Q: The target is a YezG family immunity protein from Xanthomonas: MKSDNEIYNEIASILVDAAPADAEKLKINAEMKHGDDHCKSVYYYENKDGHEDWFIPNGKDINEKIMDLLIDLRRYFRLNNLFKDGSPWVAISMVIDINKSKVYSDFFYE

The starting binder is a nanobody: QVQLQESGGGLVQAGGSLRLSCAASGGSIRFYNVGWFRQAPGKEREFVAASSKSGGSTYYADSVRGRFTISRDNAKNTVYLEMNSLKPEDTAVYYCAATLLSPSNVRSPSEYAFWGQGTQVTVSS

This is the structural model for those sequences.
């Protein structure tokens, strides 16, 4: 099973290739339900001048690839007993700081 | 996402030199911190060298410092390991590995998310 670090790296790898070339930060807001069959993702970038805008990822099946990785991340949380109150999170906000090579995640529960 | 393939291994006499290449595809190597690791039969995978994505920081195992040099050529999407003054104890399968997110311990294999298949280096006396 993939570690959380491996999953974050794979998400970041996909998004840096799919984002505008001048992006310095990337954000994904992903809304999931309790099942493994729904994921609504919105993607944002920020350039060096602080300009922030949404974008449509450039590439084939990006939403599907991201959904699969987020399902893997929820499984990682489940197997490691990381859920708040034992119930899975239903949304995630993730920021990828390309320059600092860091990821920051917030998880949202019902 | 990035895929890595090592090349340049082979049989060399002690005191000789080899240059290993780690060619990236499916992504741009410029975004990645890259490390070289090696594994001899019956031993754990051990750290050899690493380069930060900017190239401003390089790290070496004590056993290879002064003999090995890591470098990168982002235009060729490739990272290199120049190995000089080779010794029989350098005999191993050499792996390149990459991570986009900064490793907290650059020397630990668990910090790297993407791995090549390896290339054999054999140093004879």
């Amino acid at each position: 099973m993939k570690s959380d670090n491996e999953i974050y790296n794979e998400i970041a790898s996909i998004l840096v290739d799919a984002a505008p070339a001048d992006a310095e930060k990337l954000k994904i807001n992903a809304e999931m339900k309790h099942g493994d069959d729904h994921c609504k993702s919105v993607y944002y970038y920020e350039n060096k001048d602080g300009h922030e805008d949404w974008f449509i990822p450039n590439g084939k099946d990006i939403n599907e690839k991201i959904m699969d990785l987020l399902i893997d991340l929820r499984r990682y949380f489940r197997l490691n007993n990381l859920f708040k109150d034992g119930s899975p999170w239903v949304a995630i906000s993730m920021v990828i700081d390309i320059n600092k090579s860091k990821v920051y995640s917030d998880f949202f529960y019902e | 996402q990035v895929q890595l393939q090592e090349s340049g291994g082979g049989l060399v006499q002690a005191g000789g030199s080899l240059r290993l290449s780690c060619a990236a595809s499916g992504g741009s190597i410029r975004f990645y911190n890259v490390g070289w690791f090696r594994q001899a039969p019956g031993k754990e995978r051990e750290f050899v060298a690493a380069s930060s994505k900017s190239g401003g920081s390089t790290y070496y195992a004590d056993s290879v410092r002064g003999r090995f040099t890591i470098s990168r050529d982002n235009a060729k999407n490739t990272v290199y390991l120049e190995m000089n003054s080779l010794k029989p104890e350098d005999t191993a399968v050499y792996y390149c590995a990459a991570t986009l997110l900064s490793p907290s311990n650059v020397r630990s294999p668990s910090e790297y998310a993407f791995w090549g298949q390896g290339t054999q280096v054999t140093v004879s006396s």

How does it sit on the target?

A: The structures and effects on binding described here are computed estimates, not measurements. Numbering runs sequentially along each chain, without an antibody scheme.

CDR3 supplies most of the interface. Its Leu100 rests against target Ala12 and Val16, while Leu101 lies against target Tyr8, Asn9, Lys102 and Val103. Both backbones hydrogen-bond to target Asn9, which binder Thr99, Ala113 and Phe114 also contact. In CDR1, Phe31 covers target Val16 and Ile98, and Tyr32 hydrogen-bonds to target Ser13. Lys53 of CDR2 bonds to target Ser101 and the Ile98 backbone. This design is the reference until a better variant replaces it.

Q: What happens with phenylalanine 31 to methionine and phenylalanine 114 to glutamine?

A: The pair is predicted to weaken binding greatly. Phe31 covers hydrophobic target residues, and Phe114 lies along target Asn9, Glu10 and Ser13. The variant has no reliable placement, perhaps because flexible side chains replace broad rings, though neither mutation is isolated.

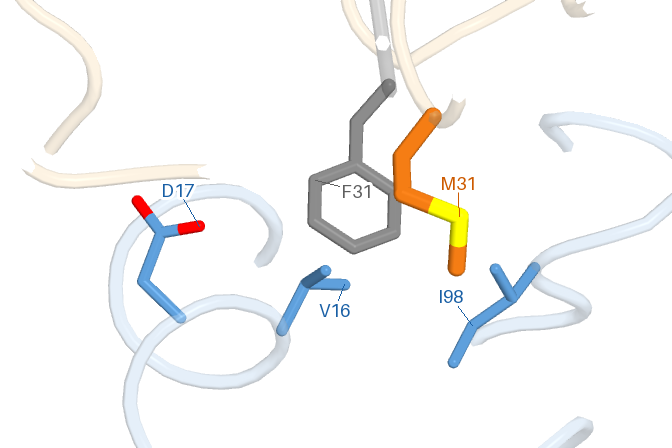
Phenylalanine 31 to methionine near target Val16 and Ile98, with the old side chain gray, the new one orange and target residues blue. These views use one predicted model apiece and draw its polar contacts as dashes; the description keeps to bonds found in a majority of the models.

Q: And serine 28 to leucine, asparagine 33 to lysine and serine 102 to threonine?

A: The calculation disfavors them. Leu28 grazes target Asp17 as serine does, and Thr102 keeps the bonds to the backbones of target Lys100 and Ser101. Lys33 gains a hydrogen bond to target Ser101, but binder Glu111 loses its backbone bond to target Asn5. The responsible mutation is unclear.

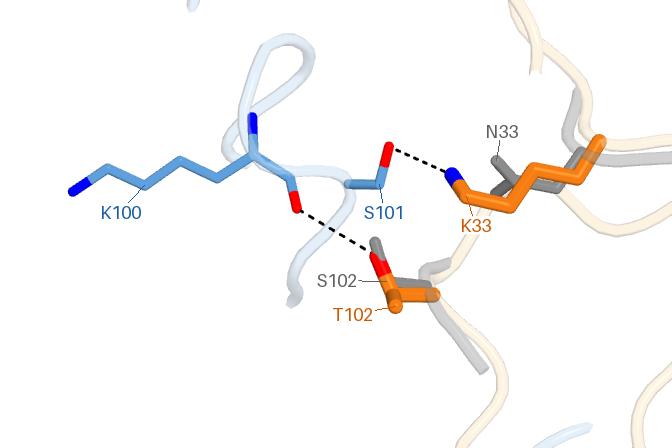
Serine 102 to threonine and asparagine 33 to lysine, beside target Lys100 and Ser101.

Q: What about leucine 100 to glutamate with serine 102 to arginine?

A: The modelled interface deteriorates sharply, leaving no dependable pose. A charge against target Ala12 and Val16, where leucine sits, is plausibly costly, although the arginine may contribute.

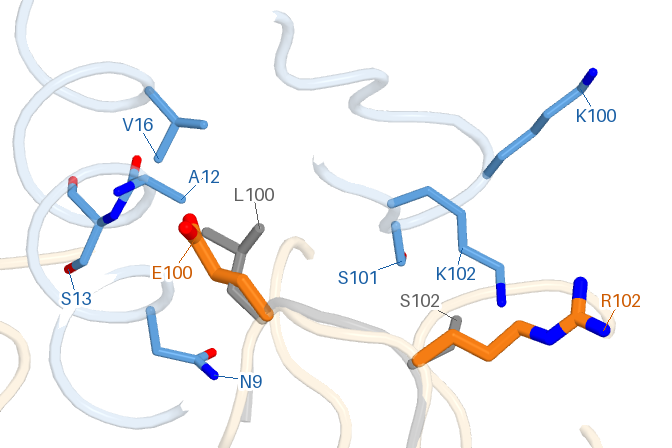
Leucine 100 to glutamate and serine 102 to arginine, overlaid on the reference pose near target Ala12, Val16 and Ser101.

Q: How do serine 54 to valine and leucine 101 to serine fare?

A: They are strongly disfavored, and the binder's position becomes uncertain. Ser54 has no consistent target contact, so the likelier cause is losing leucine's packing against target Tyr8 and Val103.

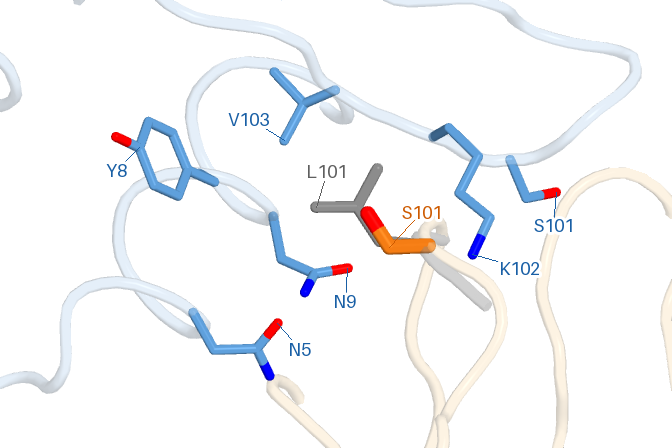
Leucine 101 to serine, overlaid on the reference pose near target Tyr8, Asn9 and Val103.

Q: What does alanine 113 to asparagine do alone?

A: It is predicted to weaken binding. Alanine's methyl group fits against target Asn9, where a larger polar group may be awkward, but there is no trustworthy pose to confirm this.

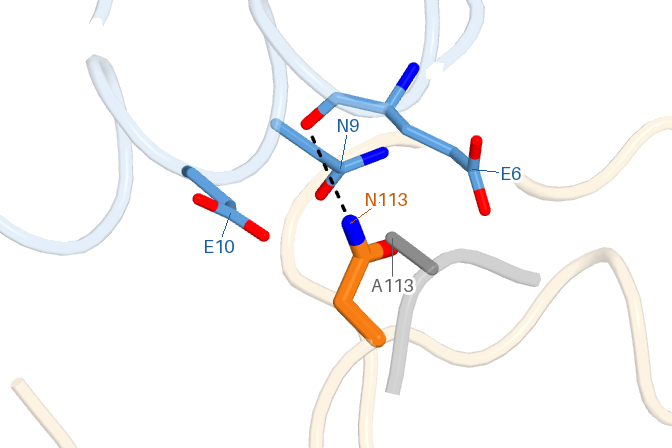
Alanine 113 to asparagine, beside target Glu6, Asn9 and Glu10.

Q: And leucine 101 to asparagine?

A: The calculation strongly disfavors it and finds no convincing placement. Asparagine is near leucine in size but polar, suggesting that the patch around target Tyr8 and Val103 needs a hydrophobic partner.

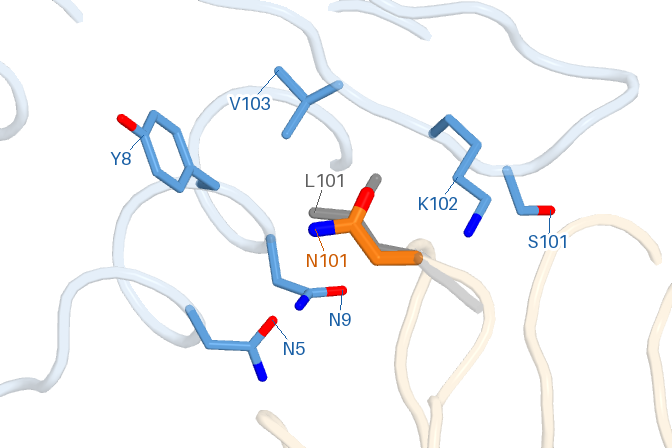
Leucine 101 to asparagine, overlaid on the reference pose near target Tyr8 and Val103.

Q: What about leucine 101 to methionine?

A: Predicted binding weakens greatly here too, with no settled pose. Methionine is hydrophobic but unbranched and flexible, so the same patch probably selects for shape as well.

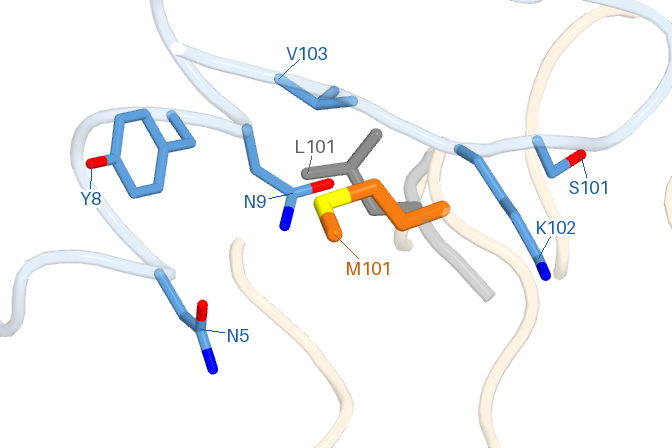
Leucine 101 to methionine, beside target Tyr8, Lys102 and Val103.

Q: How does tyrosine 32 to phenylalanine fare?

A: The modelled interface deteriorates. The mutation removes the hydroxyl that bonds to target Ser13, which may explain why the variant cannot be placed reliably.

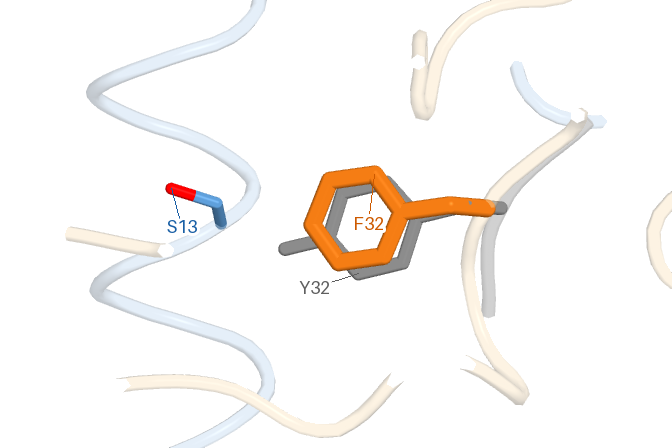
Tyrosine 32 to phenylalanine, beside target Ser13.

Q: And glycine 26 to arginine?

A: This is predicted to strengthen binding greatly, and the variant becomes the reference. Gly26 only brushes target Asp17, and Arg26 has no persistent target contact. The gains appear at the binder's N-terminus: Gln1 settles against target Ser13 and makes a backbone hydrogen bond to target Asp17, while the Val2 backbone bonds to that same serine. The effect seems indirect, perhaps through a change in how CDR1 and the neighboring terminus sit.

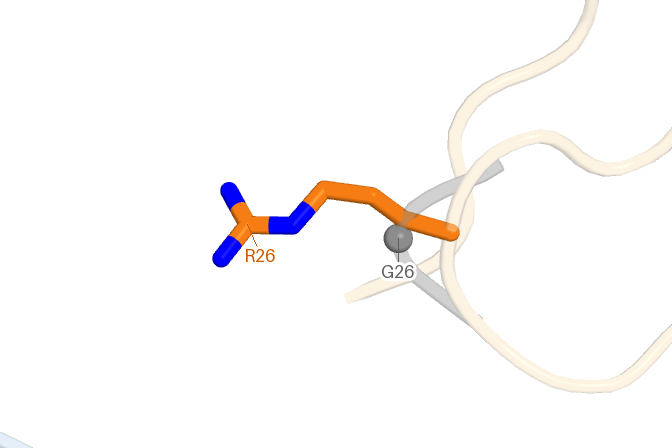
Glycine 26 to arginine, with no target residue close enough to draw.

Q: What about phenylalanine 31 to tyrosine, glycine 56 to serine and leucine 101 to isoleucine?

A: The modelled interface improves, and all three join Arg26 in the reference. Tyr31 keeps the ring contact with target Val16 and Ile98, and position 56 still has no regular partner. Ile101 retains target Tyr8, Asn9 and Val103 but gives up Lys102. These contacts do not explain the gain.

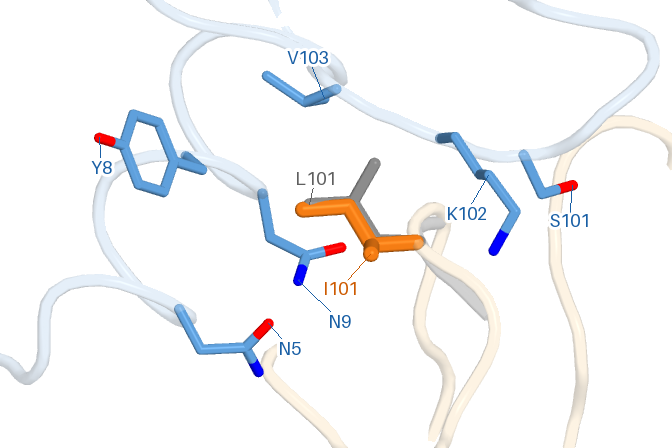
Leucine 101 to isoleucine, beside target Tyr8, Asn9, Lys102 and Val103.

Q: What follows from isoleucine 101 to serine with alanine 113 to leucine?

A: Binding is expected to weaken greatly, and no clear pose emerges. Serine probably cannot fill isoleucine's place against target Tyr8 and Val103, while leucine may crowd target Asn9.

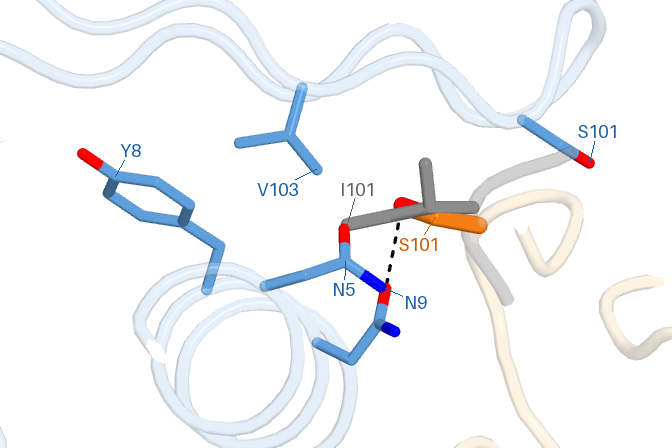
Isoleucine 101 to serine, beside target Tyr8, Asn9 and Val103.

Q: What does tyrosine 32 to phenylalanine do in this reference?

A: It is again disfavored. This time the binder can be placed, and the hydrogen bond to target Ser13 gives way to a glancing contact, supporting a role for the hydroxyl.

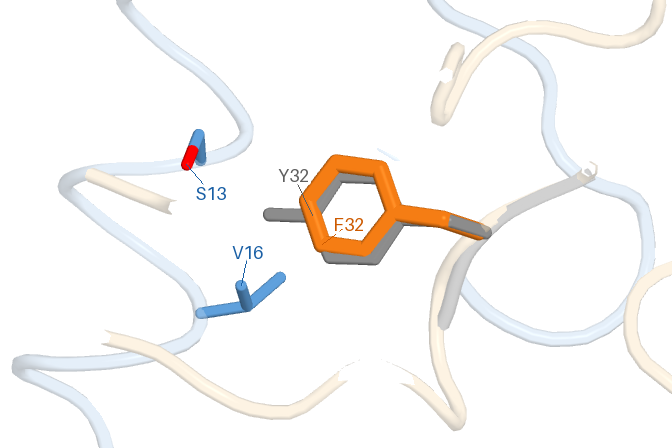
Tyrosine 32 to phenylalanine, beside target Ser13 and Val16.

Q: And tyrosine 31 to phenylalanine with serine 102 to arginine?

A: Predicted binding is essentially unchanged, so the reference stays. Either ring covers target Val16 and Ile98. Arg102 keeps the backbone pairing with target Ser101, leans against it and bonds to the target Lys100 backbone, without net benefit. Its tolerance here suggests that glutamate at binder position 100 is the main problem in the earlier arginine variant.

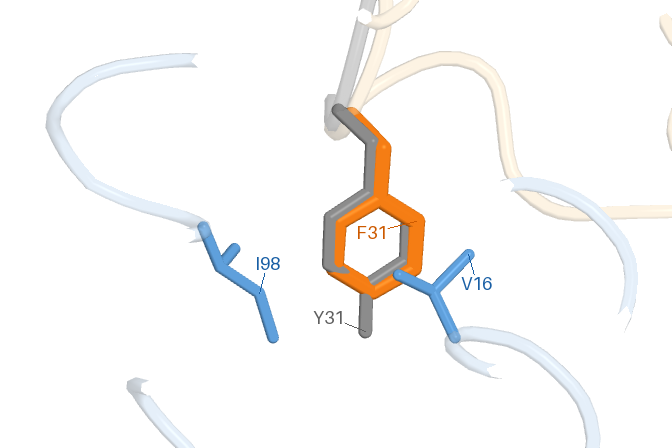
Tyrosine 31 to phenylalanine, beside target Val16 and Ile98.

Q: How about leucine 100 to histidine with isoleucine 101 to serine?

A: The modelled interface deteriorates severely, and the pose is unresolved. Both central hydrophobic side chains become more polar, presumably a poor match for target Ala12, Val16 and Val103. Histidine's own effect cannot be separated.

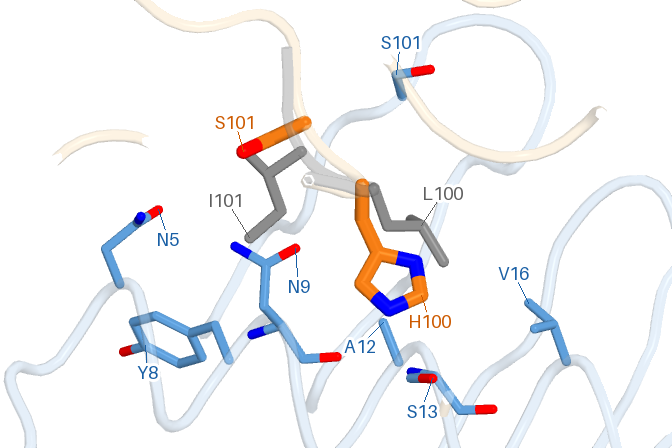
Leucine 100 to histidine and isoleucine 101 to serine, overlaid on the reference pose near target Tyr8, Ala12 and Val16.

Q: And tyrosine 31 to glycine with leucine 100 to valine?

A: The calculation strongly disfavors the pair and yields no reliable arrangement. Both original side chains touch target Val16, so removing one and shortening the other probably leaves that area poorly covered.

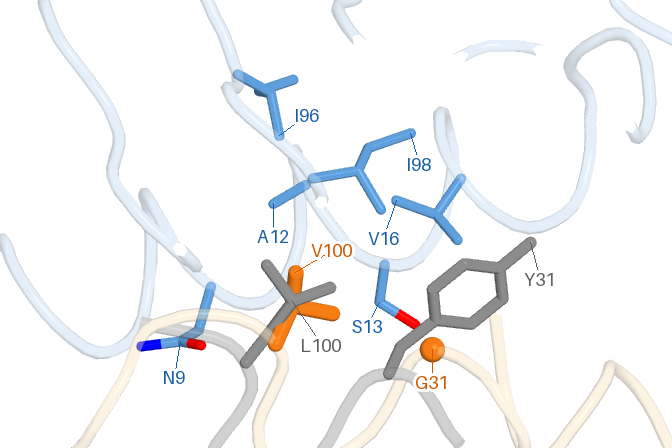
Leucine 100 to valine and tyrosine 31 to glycine, near target Ala12, Val16 and Ile98.

Q: What about threonine 99 to alanine with leucine 100 to phenylalanine?

A: This variant is favored by the calculation and becomes the reference. Phe100 keeps leucine's contacts with target Ala12 and Val16 and extends to target Ile96, Ile98, Ser101 and Val103. Binder Tyr32 also gains packing against target Ser13. The hydrogen bonds from Thr99 to target Asn9 and from the position 100 backbone to target Ser101 disappear. Better filling of the hydrophobic site plausibly outweighs them, although neither mutation is isolated.

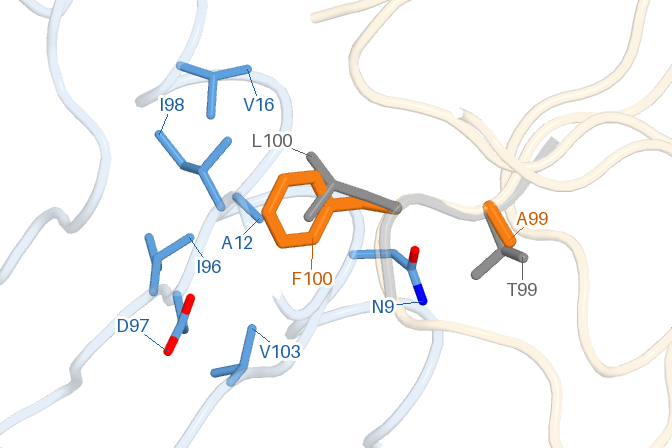
Leucine 100 to phenylalanine and threonine 99 to alanine, near target Asn9, Val16, Ile96 and Val103.

Q: How do tyrosine 32 to phenylalanine and phenylalanine 100 to glycine fare?

A: They are predicted to weaken binding greatly, with no credible pose. The likely reason is the combined loss of the hydroxyl facing target Ser13 and the ring between target Val16 and Ile96.

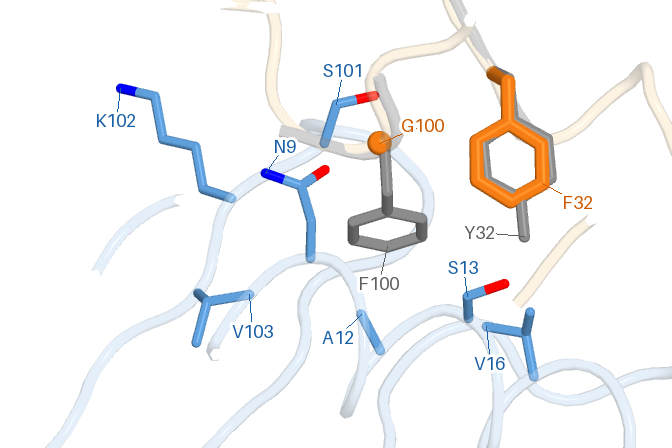
Phenylalanine 100 to glycine and tyrosine 32 to phenylalanine, overlaid on the reference pose near target Ala12, Ser13 and Val16.

Q: And serine 28 to aspartate, arginine 30 to glutamine and isoleucine 101 to valine?

A: The modelled interface deteriorates. Positions 28 and 30 lose faint contacts with target Asp17 and Ala21. The shorter Val101 no longer reaches target Tyr8, and binder Phe100 loses target Val103. Looser packing may be responsible, as may negative charge near target Asp17.

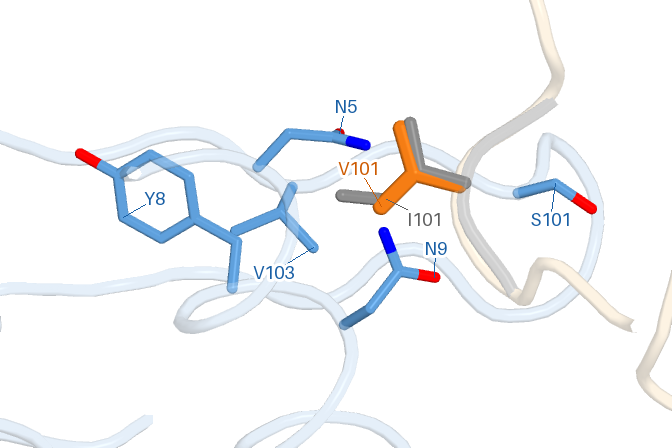
Isoleucine 101 to valine, beside target Tyr8, Asn9 and Val103.

Q: What about phenylalanine 100 to isoleucine with isoleucine 101 to leucine?

A: The calculation disfavors them. Ile100 regains the backbone bond to target Ser101, and Leu101 regains target Lys102, but the ring's contacts with target Ile96, Ile98 and Val103 vanish. That packing appears to matter more than what is recovered.

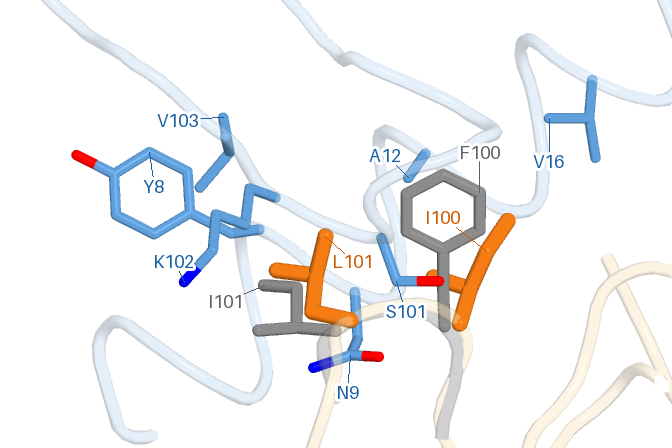
Phenylalanine 100 to isoleucine and isoleucine 101 to leucine, near target Tyr8, Val16 and Val103.

Q: Which design is best overall?

A: The one carrying Arg26, Tyr31, Ser56, Ala99, Phe100 and Ile101, which has a confidently modelled interface and is predicted to bind much more strongly than the start: QVQLQESGGGLVQAGGSLRLSCAASRGSIRYYNVGWFRQAPGKEREFVAASSKSGSSTYYADSVRGRFTISRDNAKNTVYLEMNSLKPEDTAVYYCAAAFISPSNVRSPSEYAFWGQGTQVTVSS

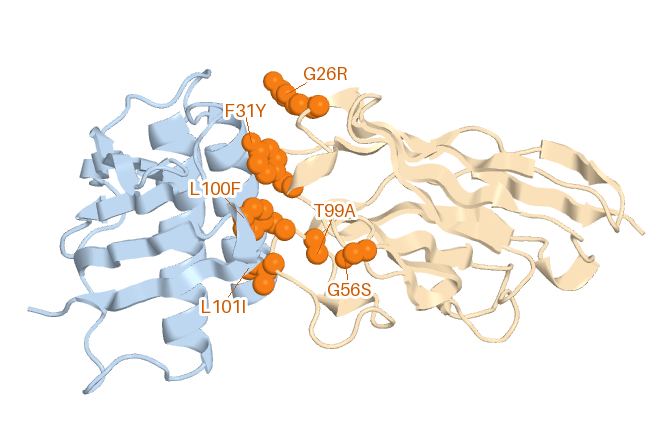
The final complex, with the target pale blue, the binder pale orange and side chains that differ from the start as orange spheres.

Q: What does this target want from a binder?

A: The predictions favor a hydrophobic center in CDR3: phenylalanine at 100, seen together with Ala99, spanning target Ala12, Val16, Ile96 and Ile98, and isoleucine or leucine at 101 against target Tyr8 and Val103. Around it they favor an aromatic ring at 31, tyrosine at 32 for target Ser13, and a small residue at 113. Lys53, Phe114 and the backbone bonds to target Asn9 and Ser101 (the latter from position 102) persist in the best design. Arginine at 26 is favored too, apparently by helping the N-terminus engage.

They argue against polar residues or methionine at 101, loss of the Tyr32 hydroxyl and enlargement at 113. From combined mutations only, they also discourage small or charged residues at 100 and removing the rings at 31 and 114.